# Mutating a nanobody against a Penicillium phosphotransferase domain protein

The target was an aminoglycoside phosphotransferase domain-containing protein from Penicillium, possibly just one domain of it: MNTESDHVKKIQTVLETANFAHLCSEATKIRQREDSLDVLTCSVNTEKFTSGTCNLVVALTFSDSTQWVARIMLPQDDDDDVAKLLLSEIVSMDFVRSKTTIPVPRIFGHNVSKNDFGFPYLLMEALPGTVLENR

The binder was a nanobody, which began as: DVQLVESGGGVVQPGGSLRLSCVASGYSVSSLSQGWYRQAPGKEREKVAHILRSGTLIYADSAKGRFTISRDESKNTVYLQMNSLRPEDTAAYYCRAINVRAMKDYWGQGTLVTVSS

Here is the predicted structure of the unmutated complex.
Amino acid sequence: MNTESDHVKKIQTVLETANFAHLCSEATKIRQREDSLDVLTCSVNTEKFTSGTCNLVVALTFSDSTQWVARIMLPQDDDDDVAKLLLSEIVSMDFVRSKTTIPVPRIFGHNVSKNDFGFPYLLMEALPGTVLENR
Amino acid sequence: DVQLVESGGGVVQPGGSLRLSCVASGYSVSSLSQGWYRQAPGKEREKVAHILRSGTLIYADSAKGRFTISRDESKNTVYLQMNSLRPEDTAAYYCRAINVRAMKDYWGQGTLVTVSS
Repeated sequence: MNTESDHVKKIQTVLETANFAHLCSEATKIRQREDSLDVLTCSVNTEKFTSGTCNLVVALTFSDSTQWVARIMLPQDDDDDVAKLLLSEIVSMDFVRSKTTIPVPRIFGHNVSKNDFGFPYLLMEALPGTVLENR
Repeated sequence: DVQLVESGGGVVQPGGSLRLSCVASGYSVSSLSQGWYRQAPGKEREKVAHILRSGTLIYADSAKGRFTISRDESKNTVYLQMNSLRPEDTAAYYCRAINVRAMKDYWGQGTLVTVSS
């Protein structure tokens, strides 16, 4: 078994065991609170994703056509290290956004520890030209 | 129409074995991901094992080396073989099926496992 096979296994584990309905529910709650929306639904196409070495990105599409992305950490042997890395990434993105004009996605929510989705994640802005097409 | 029915729980001595069964109806066990979860009194529900559509097996650290998940397509059943049972394995065990494309989770009613001396 090679490194690419292990990477594919990690991706499949997230896609086939995570509770994406829960993720959509949490994202919808945030939007309803922030935008004072009464009726809103959210969906994810788990067949359309991108991946890096340590994470997976999927698009969340809301019924008002707004898109967010979820960055999801792939399974690791050391969960404590994952939480620290993810928190460090959040701080770095917030710093760049506050101190520069570089377009960095806003972070709308996160859960960096054990949670009902099943993996650590960030919910963030979908910037133009960087979002997965969901059709 | 999806139903999951667990069986095989019971009372067993430490070091003993049990095999849990989860009979599925409304879908073929080869078409969805299935797993076993457990919840001890006063604790959060936790993952024990999964079998992905590909047949890939995923185990929690607490289960590795002692528990084996498998499925039998001819009986449309998912199993959890539990060996070397310990008192901390005492919990209600739940079967889960996941339809990723439909974004639906299905859960059984659970079967109780008690490990006591």

The site comprised the target's helical residues K9, Q12, T13, L15, E16, T17, F20, A21 and C24, and its loop residues A18, N19, C42, S43, V44, T46, E47 and K114. Numbering is sequential along each chain, with no antibody scheme.

All structures and effects here were computed, and none was measured in an experiment. Each variant was built on and compared with the parent sequence, the best design up to that point.

## 1. Positions 96, 100 and 101

The first variant changed three CDR3 residues: R to N at position 96, V to L at 100 and R to V at 101. It underperformed badly in silico, and no reliable complex emerged. In the parent, R96 hydrogen-bonded to the backbone of target T17, V100 rested against target L15, E16 and T46, and R101 formed a salt bridge with target E47. Any of the three mutations could have been responsible.

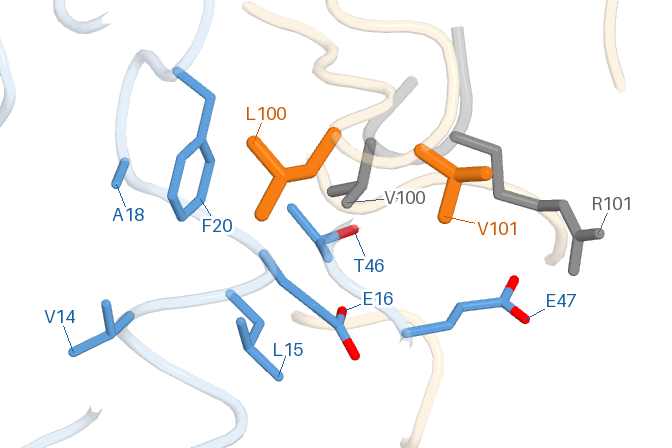
V to L at 100 and R to V at 101, overlaid on the parent's pose near target L15, E16, T46 and E47, with old side chains gray, new ones orange and target residues blue. Here and below, any dashes link polar atoms that lie close in one sampled model; the text goes by what most predictions agree on, which may be fewer bonds.

## 2. Position 33

S to D at position 33, in CDR1, was predicted to be strongly deleterious. The serine had hydrogen-bonded to the backbone of target E16, whereas the variant found no dependable pose. Aspartate is larger and normally cannot donate a hydrogen bond, and its negative charge may have been unwelcome beside a glutamate.

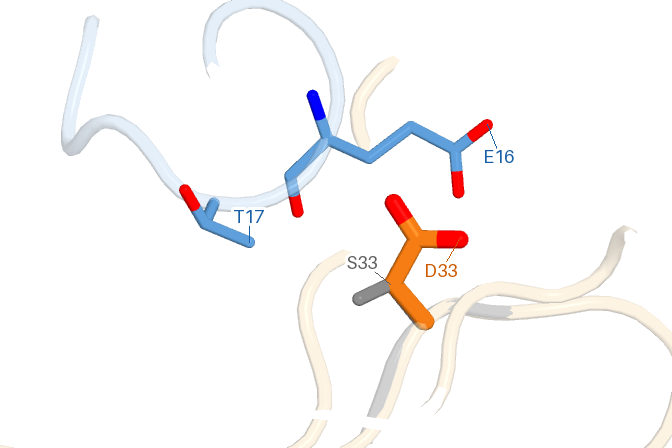
S to D at 33, overlaid on the parent's pose beside target E16 and T17.

## 3. Position 52

With L to P at position 52, in CDR2, predicted binding was much weaker. The leucine had lain against target Q12 and E16, and the variant could not be placed with confidence. Proline offers less reach and constrains the backbone, so it may have both removed packing and distorted the loop.

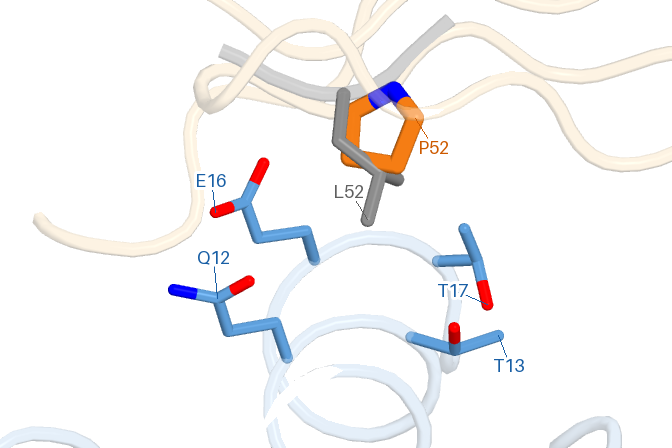
L to P at 52, overlaid on the parent's pose near target Q12, T13, E16 and T17.

## 4. Position 33

S to N at position 33 underperformed by a wide margin in silico, leaving no trustworthy pose. Asparagine is neutral and can donate hydrogen bonds, so charge alone could not explain both results here. More likely, serine's small size let it fit against the backbone of target E16.

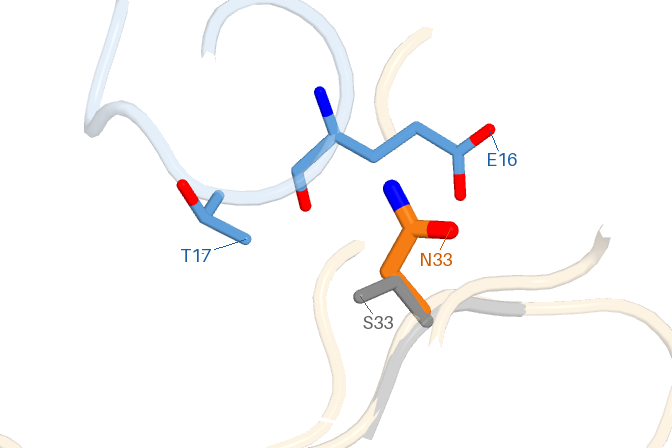
S to N at 33, overlaid on the parent's pose beside target E16 and T17.

## 5. Position 101

R to P at position 101 was predicted to be neutral, so the parent stayed. The salt bridge to target E47 disappeared, and proline made no lasting contact. Meanwhile, binder V100 gained packing against target F20, and binder I98 lost contact with target T17. The bridge seemed dispensable here, perhaps because the new packing compensated.

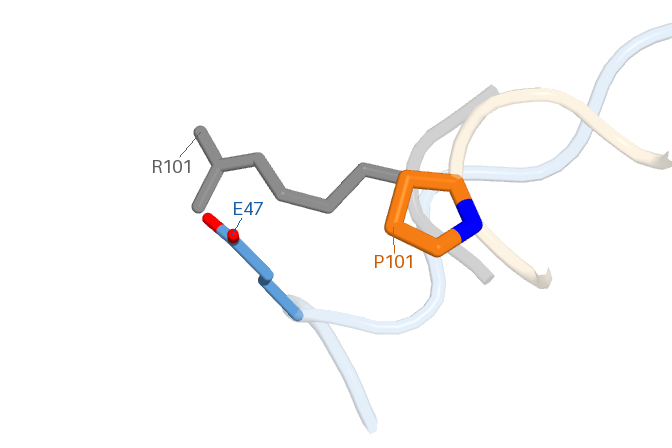
R to P at 101, with target E47.

## 6. Positions 33, 52 and 100

This variant combined S to D at position 33, L to S at 52 and V to L at 100. Predicted binding was far weaker, with no credible complex. All three original residues had touched target E16. Since D33 alone had been very costly, the result said little about the other two mutations.

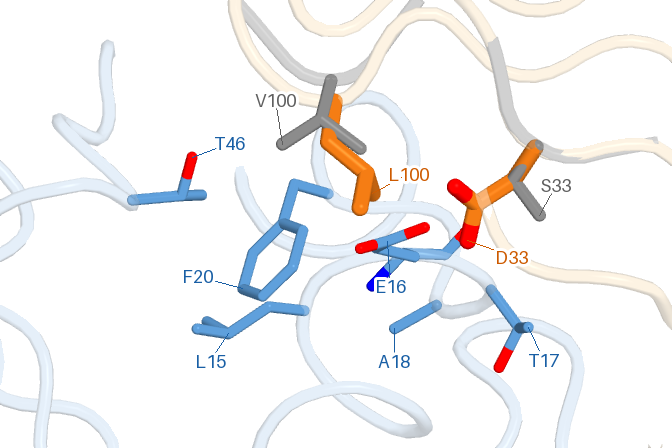
V to L at 100 and S to D at 33, overlaid on the parent's pose near target L15, E16, T17 and T46.

## 7. Positions 56, 57 and 99

In CDR2, T to Y at position 56 and L to T at 57 were joined by N to D at 99 in CDR3. Predicted binding was essentially unchanged, and the parent was retained. Tyrosine lay against target K9 as threonine had, position 57 lost its faint contact with that lysine, and position 99 stayed uninvolved. Binder I98 gained packing on target E16, while binder I58 lost it on target K9. This edge appeared tolerant of substitution.

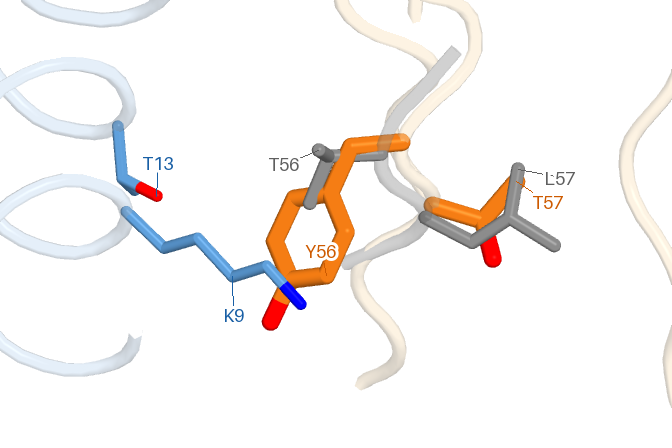
T to Y at 56 and L to T at 57, with target K9 and T13.

## 8. Positions 54, 56 and 96

Next came S to N at position 54, T to V at 56 and R to W at 96, which together were predicted to be highly deleterious. No reliable pose remained. S54 had made no persistent contact, and position 56 had accepted tyrosine. Suspicion therefore fell on replacing R96, the partner of target T17, with a rigid aromatic, though that mutation was not isolated.

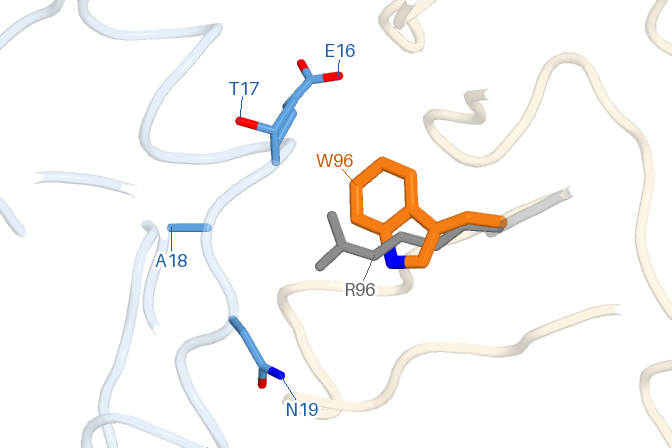
R to W at 96, overlaid on the parent's pose near target E16, T17, A18 and N19.

## 9. Position 98

I to V at position 98, in CDR3, outperformed the parent in silico and was carried forward. Isoleucine had pressed against target T17, while valine, one carbon smaller, only grazed target E16. The contacts did not explain the gain, although less bulk may have let the loop settle more comfortably.

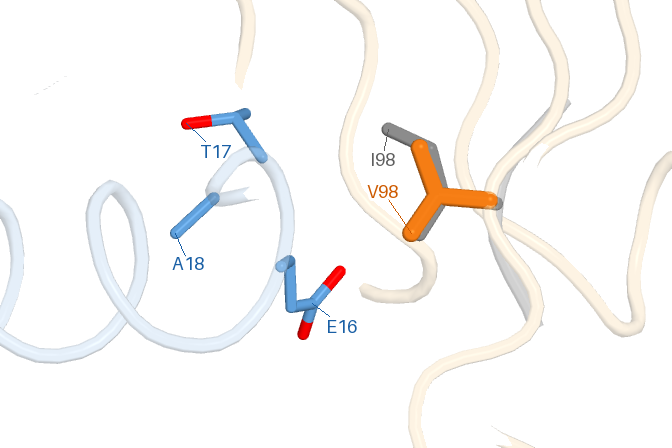
I to V at 98, with target E16, T17 and A18.

## 10. Positions 57, 101 and 105

The mutations were L to G at position 57, R to Y at 101 and D to S at 105, in CDR3. Predicted binding was much weaker, and the pose became uncertain. In this parent, L57 and R101 only brushed target K9 and E47, respectively, while D105 hydrogen-bonded to target N19. Losing that bond or loosening CDR2 with glycine might have mattered, but the causes could not be separated.

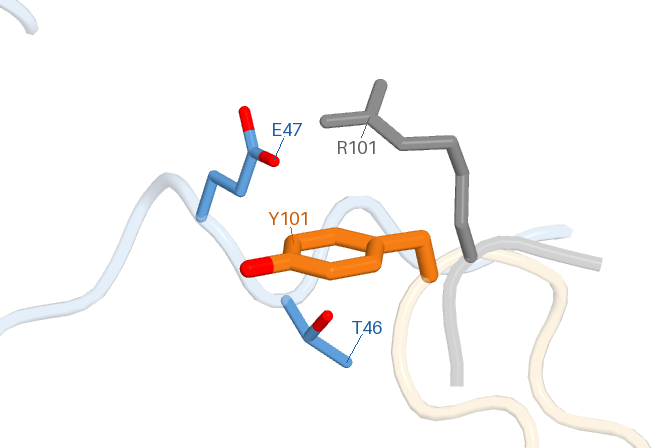
R to Y at 101, overlaid on the parent's pose near target T46 and E47.

## 11. Positions 53, 96 and 101

Three arginines were replaced: R to F at position 53, R to Y at 96 and R to H at 101. The variant underperformed severely in silico and gave no convincing complex. R53, in CDR2, had engaged target E16 through packing, a salt bridge and a hydrogen bond from its own backbone. Phenylalanine could not supply the charge, but the simultaneous loss of R96 prevented assigning blame.

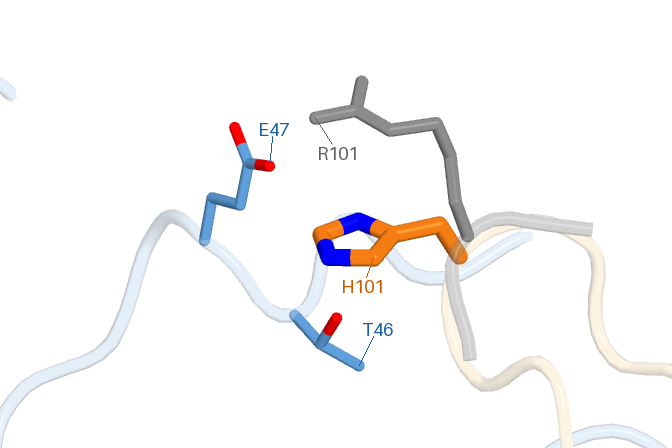
R to H at 101, overlaid on the parent's pose near target T46 and E47.

## 12. Positions 56, 57 and 100

T to N at position 56, L to K at 57 and V to S at 100 were together predicted to be beneficial, and all three entered the parent sequence. N56 kept the packing against target K9, and the backbone of K57 now hydrogen-bonded to that residue. S100 traded valine's packing for a hydrogen bond to the backbone of target L15. Binder L52 and V98 also gained packing on target T13 and E16, respectively. The added hydrogen bonds plausibly helped, though no single mutation could be credited.

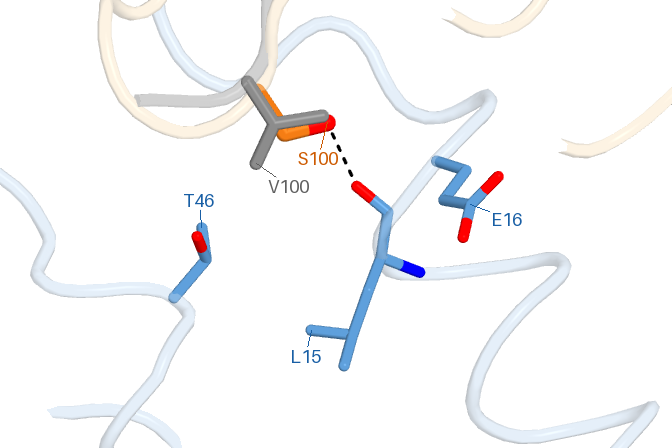
V to S at 100, with target L15, E16 and T46.

## 13. Position 101

R to I at position 101 made predicted binding far weaker, with no dependable pose. In this parent, the arginine again formed a salt bridge with target E47, which isoleucine could not. Yet proline had been tolerated in an earlier parent, so lost charge was an incomplete explanation. The branched side chain may have suited this loop poorly.

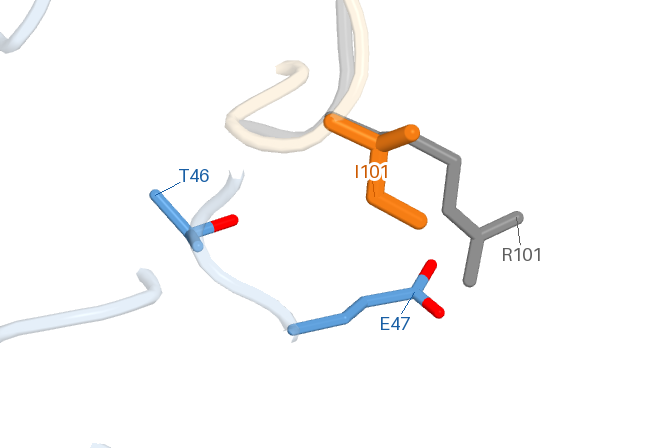
R to I at 101, with target T46 and E47.

## 14. Positions 53, 100 and 101

R to Y at position 53, S to T at 100 and R to K at 101 underperformed in silico as a set. Y53 kept the backbone hydrogen bond and packing with target E16 but lost the salt bridge. T100 preserved the bond to target L15 and added packing on target L15, E16 and F20, while K101 still paired with target E47. Elsewhere, binder V98 and M103 lost packing on target E16 and V44, respectively. These losses, including the bridge, may have outweighed the additions.

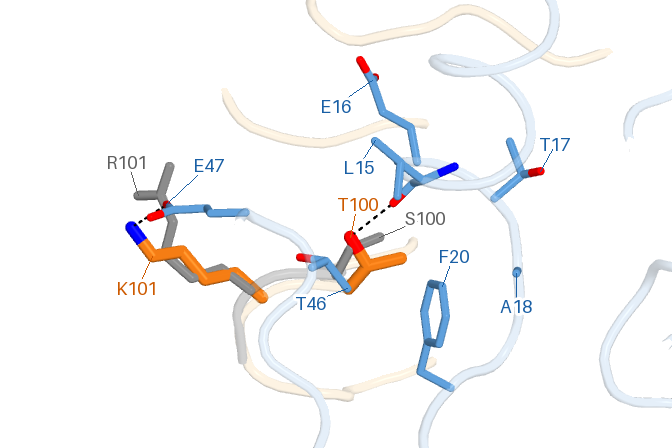
S to T at 100 and R to K at 101, with target L15, E16, F20, T46 and E47.

## 15. Position 96

R to K at position 96 was predicted to be strongly deleterious, and the variant could not be placed reliably. Lysine retained the positive charge, which suggested that the bond to the backbone of target T17 relied on arginine's reach and flat guanidinium group. That reading also fitted the earlier variants carrying N, W or Y here.

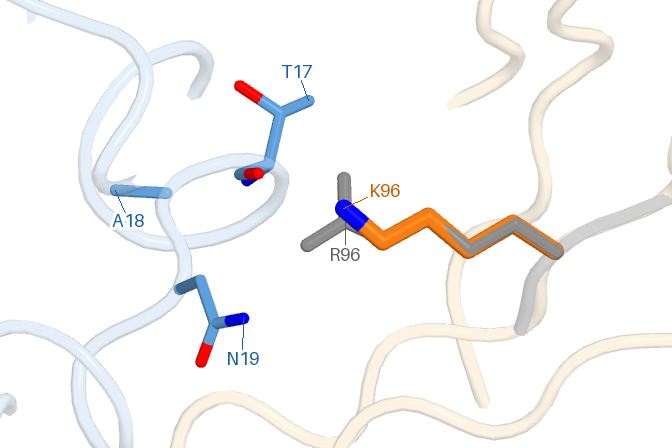
R to K at 96, overlaid on the parent's pose near target T17, A18 and N19.

## 16. Positions 33, 58 and 105

With S to Q at position 33, I to R at 58 and D to E at 105, predicted binding was much weaker and no credible pose remained. Glutamine again enlarged the residue facing the backbone of target E16. I58, in CDR2, had rested on target K9 and T13, where arginine might have been repelled by the lysine. Neither explanation was tested separately.

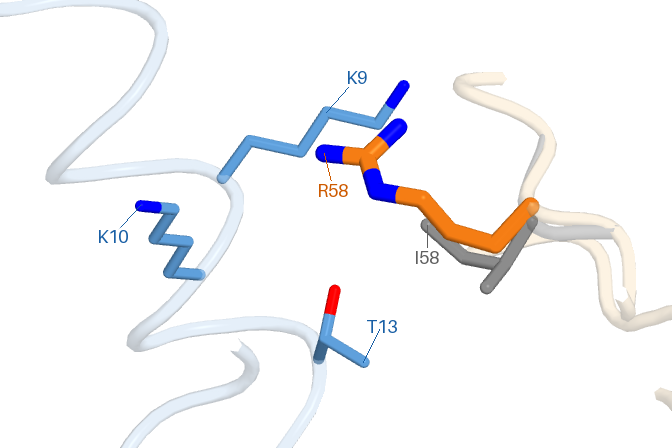
I to R at 58, overlaid on the parent's pose near target K9, K10 and T13.

## 17. Position 105

D to E at position 105 outperformed the parent in silico and was kept. Both acids hydrogen-bonded to target N19, so glutamate's extra methylene may simply have allowed better geometry. The previous variant's decline thus probably arose at position 33 or 58.

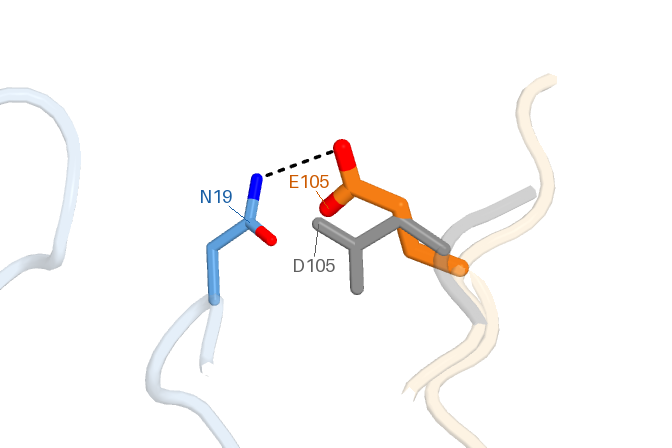
D to E at 105, with target N19.

## What the predictions favored

The best design overall was: DVQLVESGGGVVQPGGSLRLSCVASGYSVSSLSQGWYRQAPGKEREKVAHILRSGNKIYADSAKGRFTISRDESKNTVYLQMNSLRPEDTAAYYCRAVNSRAMKEYWGQGTLVTVSS

It carried N56, K57, V98, S100 and E105, and far outperformed the starting nanobody in silico, although its modelled interface was only moderately confident.

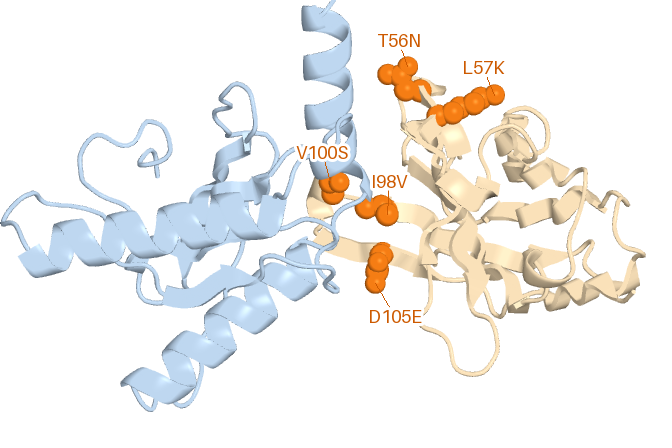
The final complex, with the target pale blue, the binder pale orange and side chains differing from the start as orange spheres.

The predictions favored a binder that hydrogen-bonded to the target's backbone at L15, E16 and T17, using small serines at binder positions 100 and 33 and arginine at 96. Around that core, binder R53 paired with target E16, R101 with E47, and E105 with N19. Packing came from binder H50 on target T17, L52 on Q12, T13 and E16, I58 on K9 and T13, and M103 on F20, C24, S43 and V44. Valine was preferred to isoleucine at 98, while position 56 accepted varied side chains.

The predictions argued against enlarging S33, replacing R96 even with lysine, and introducing proline at 52 or isoleucine at 101. Support for keeping R53 and I58 was less direct, because they were only mutated in combinations.